# Tuning a minibinder against a Clostridium 2'-5' RNA ligase family protein

Target, a 2'-5' RNA ligase family protein from Clostridium: MYAVELFLNEQSDLYVRSIWDELSHEKIDSSLKDIKELCPHIALAVYDNIDIKDFIEEFLVFKSNFKPINTCFDVIGVFPVTGTCFLKPTVTEELLNIHSKFHEQFKAFNEKSTPYYFPGHWNPHCTLAIGLSTEELKGVFNFSLDRFKPLRATLNDVGLVKIDFKDGKCVSSIRID

Starting binder: NRKGMTYKEYLEWVKEMKKEYRKAIAAAYKEVEETGSEEAEEGADELSMEFFSFQMEMQMEAFEIAAKEAQ

The predicted pose of the binder on its target:
Amino acid sequence: MYAVELFLNEQSDLYVRSIWDELSHEKIDSSLKDIKELCPHIALAVYDNIDIKDFIEEFLVFKSNFKPINTCFDVIGVFPVTGTCFLKPTVTEELLNIHSKFHEQFKAFNEKSTPYYFPGHWNPHCTLAIGLSTEELKGVFNFSLDRFKPLRATLNDVGLVKIDFKDGKCVSSIRID
Amino acid sequence: NRKGMTYKEYLEWVKEMKKEYRKAIAAAYKEVEETGSEEAEEGADELSMEFFSFQMEMQMEAFEIAAKEAQ
């Protein structure tokens, strides 16, 4: 499985990692800390069974035109079905435009992707915890709510990651661009 | 049929399906441990990825269920 991800500036990256660390230290959730090479991110798209050689050529063209995007993380949200707690970025015109540009350029790969990330369906988010039961999700949300303050961030890089699974969970998210 | 469920019934159904996936994954890795088979391990890792994909698909379907309930 592969994902195209926007990455945060160093200070915002460290802030999100501090929340991951606090969740683990308080024994609330450690799932993200156990993922090899995982970075705080906003996913633009997820793909399965793509020709990675063809994809990476097209991705490098997209990346060569990428410009940093300013955003703010000012909302804490949950996805009940996946058991996800997340920070939601302000949905600015810039954020929507980079997402639309990506999916227009990569239309040829749509049959290998999920509509969950397509224009009109996309809920941009930066994950704090995933795969939780309802009670665990309430615990993570309450902890995050008490810890959280609004964060100004820059999305200053875009990357391609390979995601591997074992034991019913993600075990690595390794940048390959 | 799950298309006729309420949103709350759908969430309970997904919870039960997650339990079934976790049982199947546990059984798959028990077979890996017992056999040492590389093919069995590849199948178990694939099932782990399928579980992740299932959850994303059900999250999208949840909108369809809620929309029908509101009609």

All structures and binding effects here are model predictions, and experiments might show something different.

## 1. E41Y/M49A/F51S

On the binder's helix 2, E41 formed a salt bridge with target K166, M49 packed against target M1, D48 and F165, and F51 grazed target G168. The mutant was predicted to be very harmful. A49 kept only F165, Y41 and S51 had no steady partners, and binder D45 also lost its bridge to K166. Giving up both charge pairing and nonpolar surface probably explained the drop.

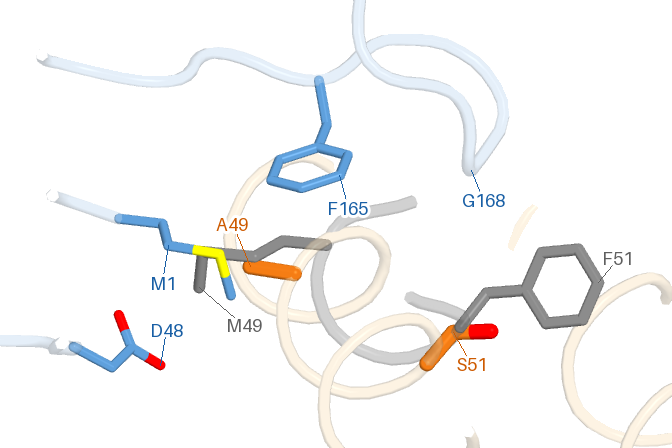
M49A and F51S near target M1, D48, F165 and G168, with old side chains in gray, new ones in orange and target residues in blue. Dashes in these pictures mark polar contacts in a single prediction; the text goes by what most predictions agree on, which may be fewer bonds.

## 2. L11I/E41R/F52T

L11 on helix 1 brushed target V81, E41 paired with target K166, and F52 on helix 2 lay against target M1 and F165. The prediction was for severe harm. I11 changed little, but both bridges to K166 vanished, and neither T52 nor binder M49 reached F165. Arginine likely suited the nearby lysine poorly, while threonine could not replace a ring.

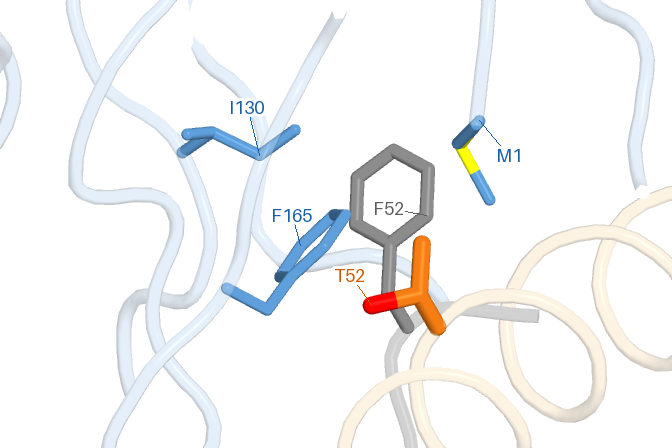
F52T beside target M1, I130 and F165.

## 3. Y29R/S48Q/M60Q

Y29 (helix 1) and S48 (helix 2) packed along the target's F165–G168 stretch, hydrogen-bonding to the backbone of D167 and G168 respectively. M60 (helix 2) rested on target P115 and Y116. These mutations were predicted to be very harmful. No reliable binding pose emerged, so the cause could not be traced.

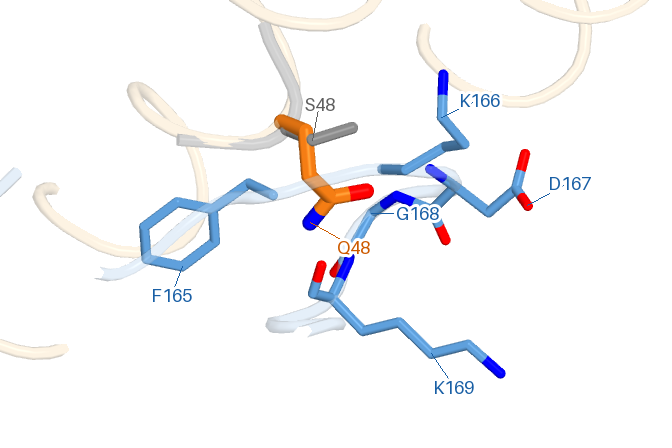
S48Q overlaid on the incumbent's pose, near target F165 through K169.

## 4. K18L/E41D/F52Y

K18 on helix 1 hydrogen-bonded to the backbone of target V81, E41 bridged to target K166, and F52 covered target M1 and F165. Predicted harm was large, and the model could not place the binder confidently. Two swaps were conservative, but leucine cannot donate lysine's hydrogen bond, which may have contributed.

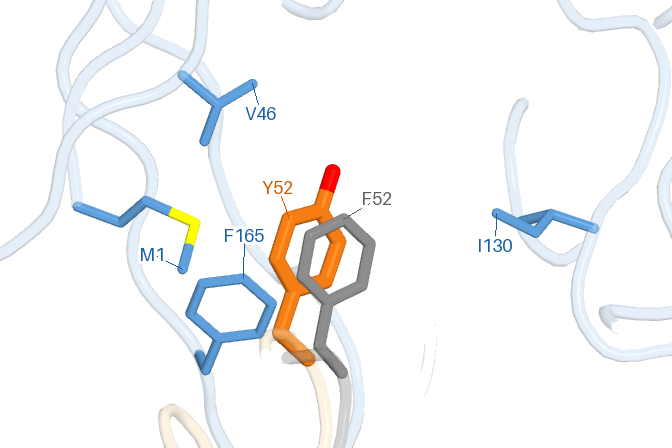
F52Y among target M1, V46, I130 and F165.

## 5. I25T/D45Y/S53N

I25 on helix 1 packed against target G168. On helix 2, D45 paired with target K166 and S53 skimmed target M1. The combination was predicted to be strongly harmful. T25 still met G168, Y45 packed on target F165 and bonded to the M1 and I163 backbone, and N53 bonded to target D48. Those gains apparently could not offset losing both K166 bridges and binder Y29's hydrogen bond.

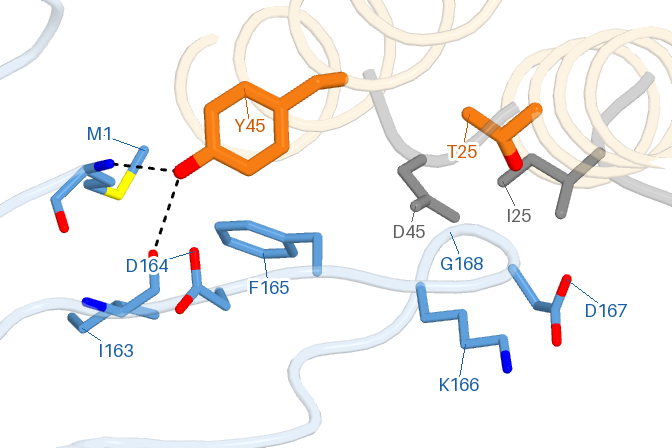
D45Y and I25T with target M1 and I163 through G168.

## 6. K18L/M56E/M60S

K18 bonded to target V81, and M60 sat on target P115 and Y116. M56 on helix 2 lightly touched target M1, T82, T114 and Y117. This mutant was predicted to be harmful. E56 packed on and hydrogen-bonded to Y117, but L18 had no stable contact and S60 kept only Y116. The lost backbone bond and thinner packing may have outweighed the gain.

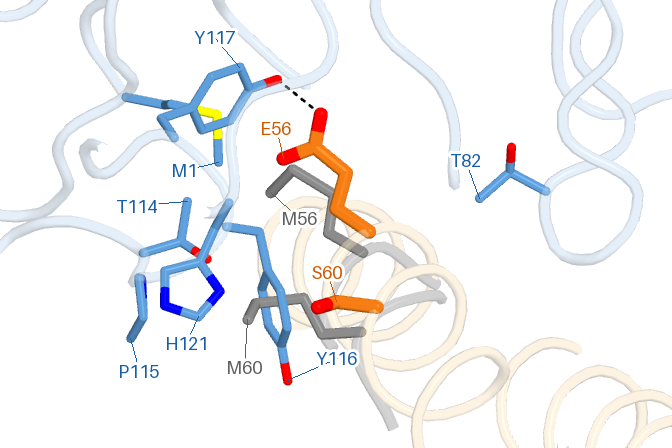
M56E and M60S near target T114 through Y117 and H121.

## 7. R22W/I25V/S53I

R22 on helix 1 had no steady partner, I25 lay against target G168, and S53 barely reached target M1. The mutant was predicted to be helpful and became the incumbent. W22 packed on G168, V25 on both G168 and target D167, and I53 on M1, while binder M56 settled against target Y116. Glycine leaves backbone exposed for a flat ring to cover, so added nonpolar contact was a plausible reason, though no mutation was tested alone.

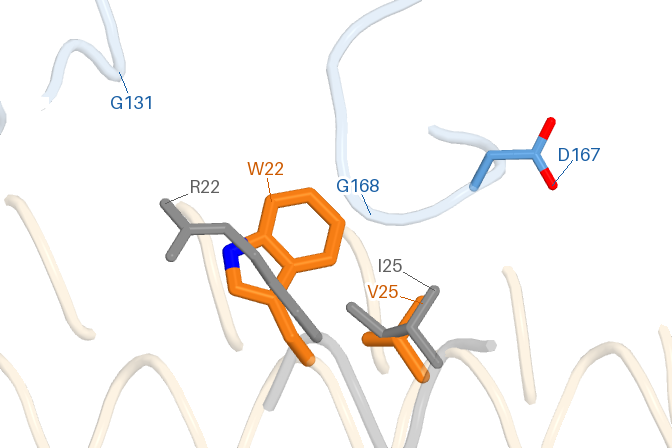
I25V and R22W near target G131, D167 and G168.

## 8. K18Y/D45N/I53K

K18 bonded to target V81, D45 bridged to target K166, and I53 packed on target M1. Together the mutations were predicted to be very harmful. K53 kept M1 and gained a salt bridge with target D48, but Y18 and N45 made only glancing contacts. Binder Q59 also exchanged its bonds to the target's V81 and T82 backbone for one to the T82 side chain, perhaps loosening that loop's hold.

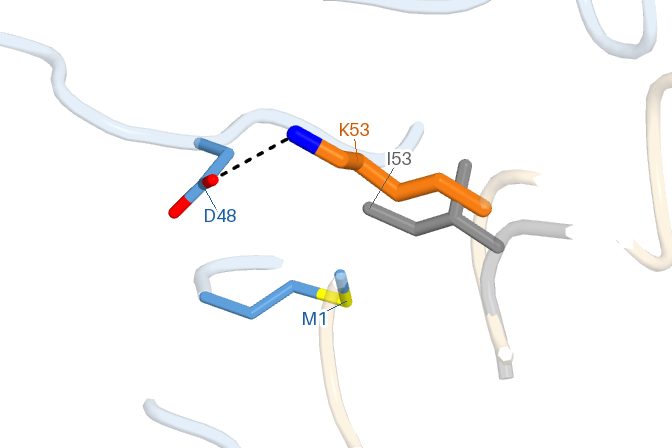
I53K next to target M1 and D48.

## 9. Y7F/S48E/Q59M

Y7 on helix 1 grazed target P80, and S48 bonded to target G168. Q59 on helix 2 nestled among target F79, V81, T82 and Y116, bonding to the V81 and T82 backbone. Heavy harm was predicted, with no dependable pose. Methionine lacks glutamine's hydrogen-bonding amide, and glutamate may have crowded serine's spot.

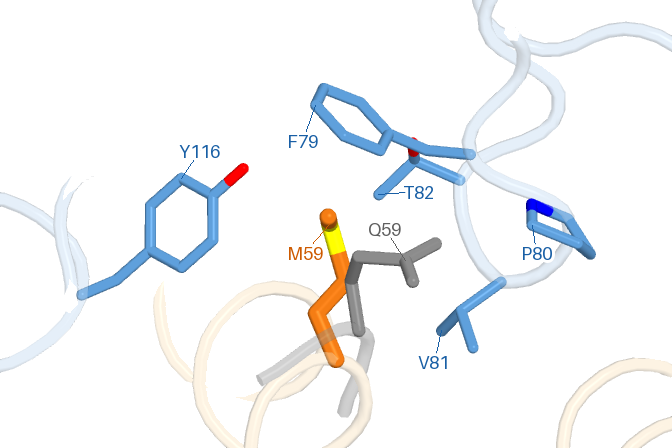
Q59M with target F79 through T82 and Y116.

## 10. F52I/I53V/M60F

F52 touched target M1 and F165, I53 touched M1, and M60 lay on target P115, Y116 and H121. The set was predicted to be harmful. F60 kept the same partners, but I52 lost M1, V53 hardly reached it, and binder M56 came off target Y116 and Y117. The smaller side chains probably left M1 poorly covered.

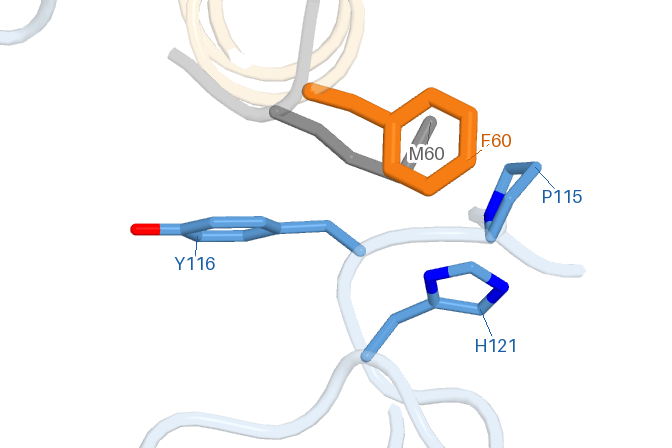
M60F against target P115, Y116 and H121.

## 11. L11F/Y29M/Q55V

L11 brushed target V81, and Q55 on helix 2 brushed V81 and T82. Y29 packed on target K166 and D167, bonding to the latter's backbone. The predicted effect was very harmful. F11 and V55 packed more firmly on the V81 loop, whereas M29 kept only packing on D167. The missing hydrogen bond may have mattered, but the contacts did not explain so large a drop.

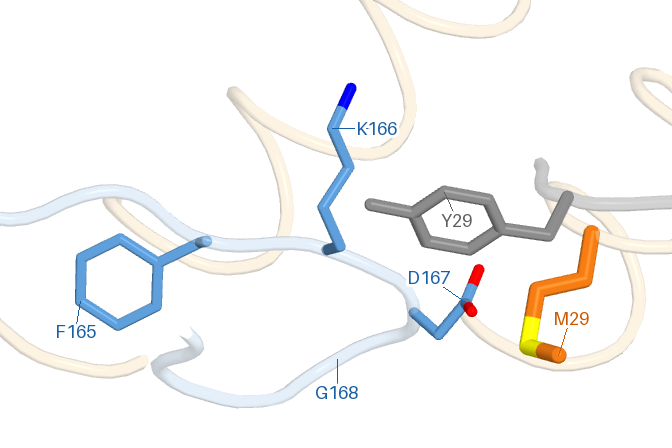
Y29M beside target F165 through G168.

## 12. F52L/E57D/Q59M

F52 covered target M1 and F165, E57 on helix 2 hydrogen-bonded to target T114, and Q59 held the backbone of target V81 and T82. This trio was predicted to be highly harmful, and its placement was uncertain. Losing the amide at 59 was again a suspect, as were the shorter side chains at 52 and 57.

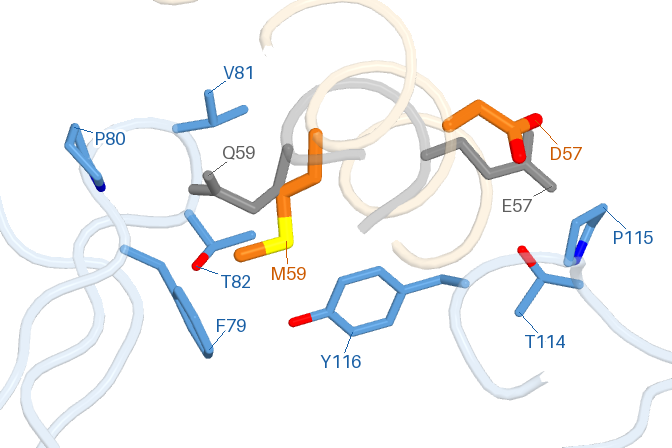
Q59M and E57D near target F79 through T82 and T114 through Y116.

## 13. W22Q/Y29R/S48E

W22 lay on target G168, while Y29 and S48 bonded to the backbone of target D167 and G168 respectively. Great harm was predicted. R29 bonded to target F165's backbone and E48 to that of D167 and G168, yet Q22 had no lasting contact, binder V25 left G168, and both K166 bridges disappeared. The long polar side chains seemed to have disturbed the fit around this loop.

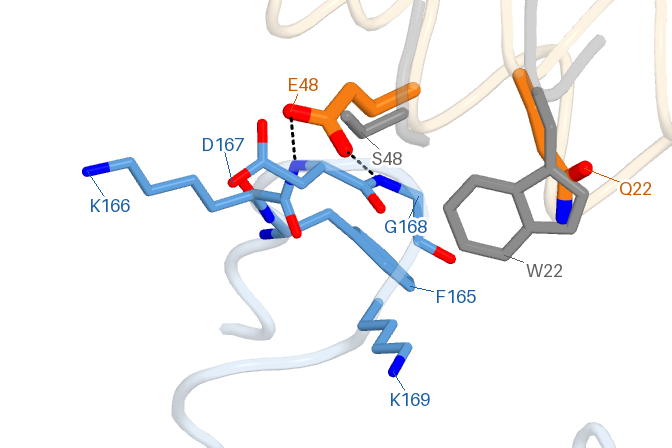
S48E and W22Q along target F165 through K169.

## 14. Y29R/S48D/M60Y

Y29 and S48 held the target's D167–G168 loop, and M60 packed on target P115, Y116 and H121. The mutant was predicted to be very harmful and gave no trustworthy pose. Aspartate cannot donate a hydrogen bond as serine does, and might be repelled by D167, but the other mutations could equally have been responsible.

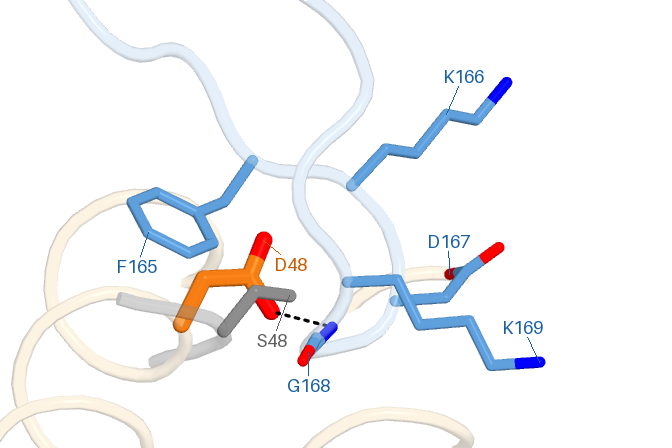
S48D near target F165 through K169.

## 15. Y29N/M49R/M56L

Y29 contacted target K166 and D167, M49 packed on target M1, D48 and F165, and M56 lay on target Y116 and Y117. Predicted to be helpful, this mutant replaced the incumbent. R49 kept methionine's partners and added a salt bridge with D48, N29 packed on and hydrogen-bonded to D167, and L56 held both tyrosines. Binder V14, W22 and I53 also picked up target V81, K169 and T114 respectively. Arginine likely suited its site because its long stem packs while its tip pairs with the acid, though its share of the gain was not isolated.

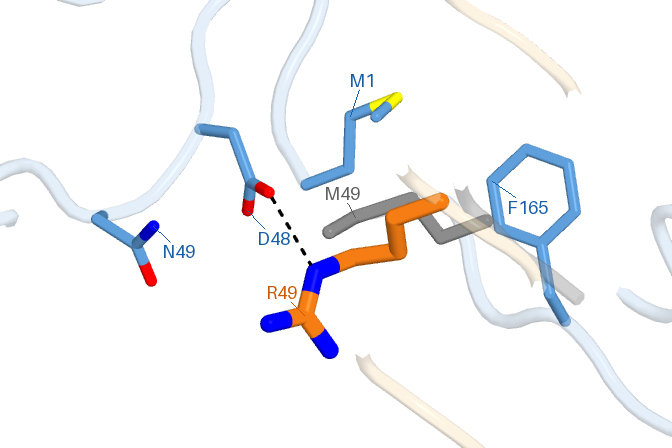
M49R with target M1, D48, N49 and F165.

## 16. W22K/R49S/M60L

W22 covered target G168 and K169, R49 bridged to target D48, and M60 rested on target P115, Y116 and H121. The prediction was strongly harmful, with no confident placement. Serine was probably too short to replace arginine's contacts, and K22 may have been repelled by K169.

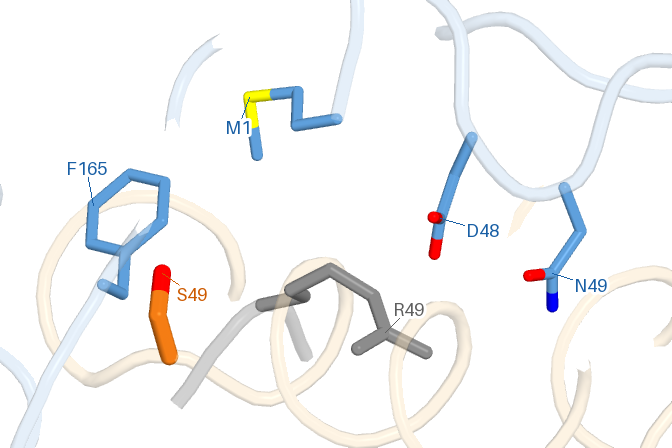
R49S near target M1, D48, N49 and F165.

## 17. W22Q/R49M/F63R

W22 packed on target G168 and K169, R49 paired with target D48, and F63 on helix 2 lay against target F79. These changes were predicted to be harmful. M49 kept the packing without the bridge, Q22 had no steady partner, and R63 traded F79 for a bond to target H121's backbone. Binder I53 and E57 also lost target T114. Removing two rings and a charge pair probably cost more than the new contacts returned.

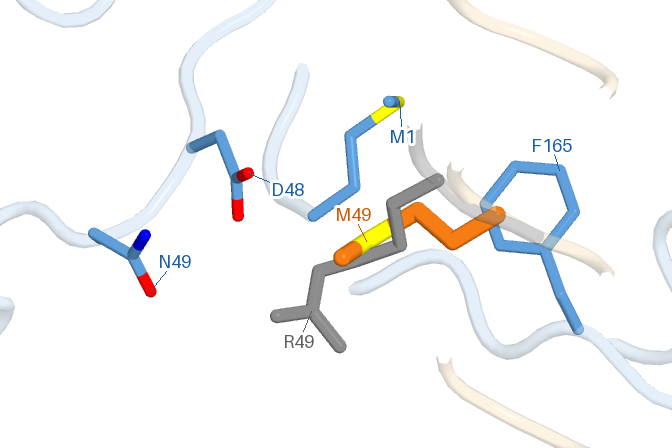
R49M beside target M1, D48, N49 and F165.

## What this target wants

The best design was mutant 15, which carried R22W/I25V/Y29N/M49R/S53I/M56L and had a confidently modelled interface.

Final binder: NRKGMTYKEYLEWVKEMKKEYWKAVAAANKEVEETGSEEAEEGADELSREFFIFQLEMQMEAFEIAAKEAQ

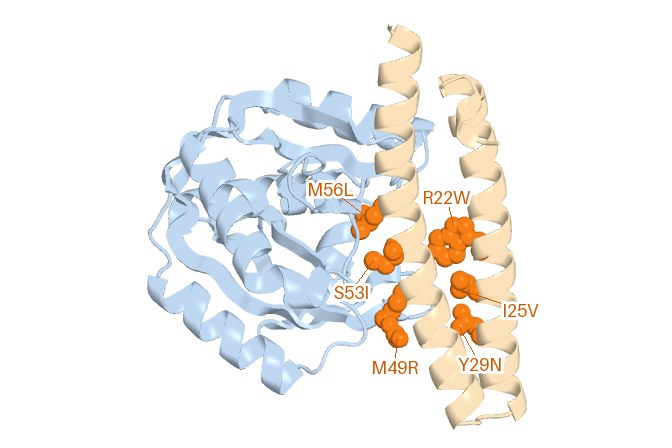
The final complex, with the target in pale blue, the binder in pale orange and the side chains changed from the start as orange spheres.

Mutations always came in groups, so single-position preferences remain inferences. Along the target's F165–K169 stretch, the predictions favored binder W22 and V25 for packing, N29 for hydrogen bonding, and a small serine at 48. Around target M1, D48 and F165, they favored nonpolar F52 and I53 beside a long, positive R49.

At the target's F79–T82 segment, the preferred arrangement had binder K18 and Q59 bonding to backbone and F63 packing on F79. Target T114–Y117 and H121 were best served by nonpolar L56 and M60, with E57 bonding to T114.

The predictions argued against larger or acidic residues at binder position 48 and against replacing K18, W22, F52, Q59 or M60. Mutants that changed E41 or D45 also fared poorly, although their bridges to target K166 were not among the final model's main contacts. New contacts tended to accompany a predicted gain only when the existing polar anchors were largely preserved.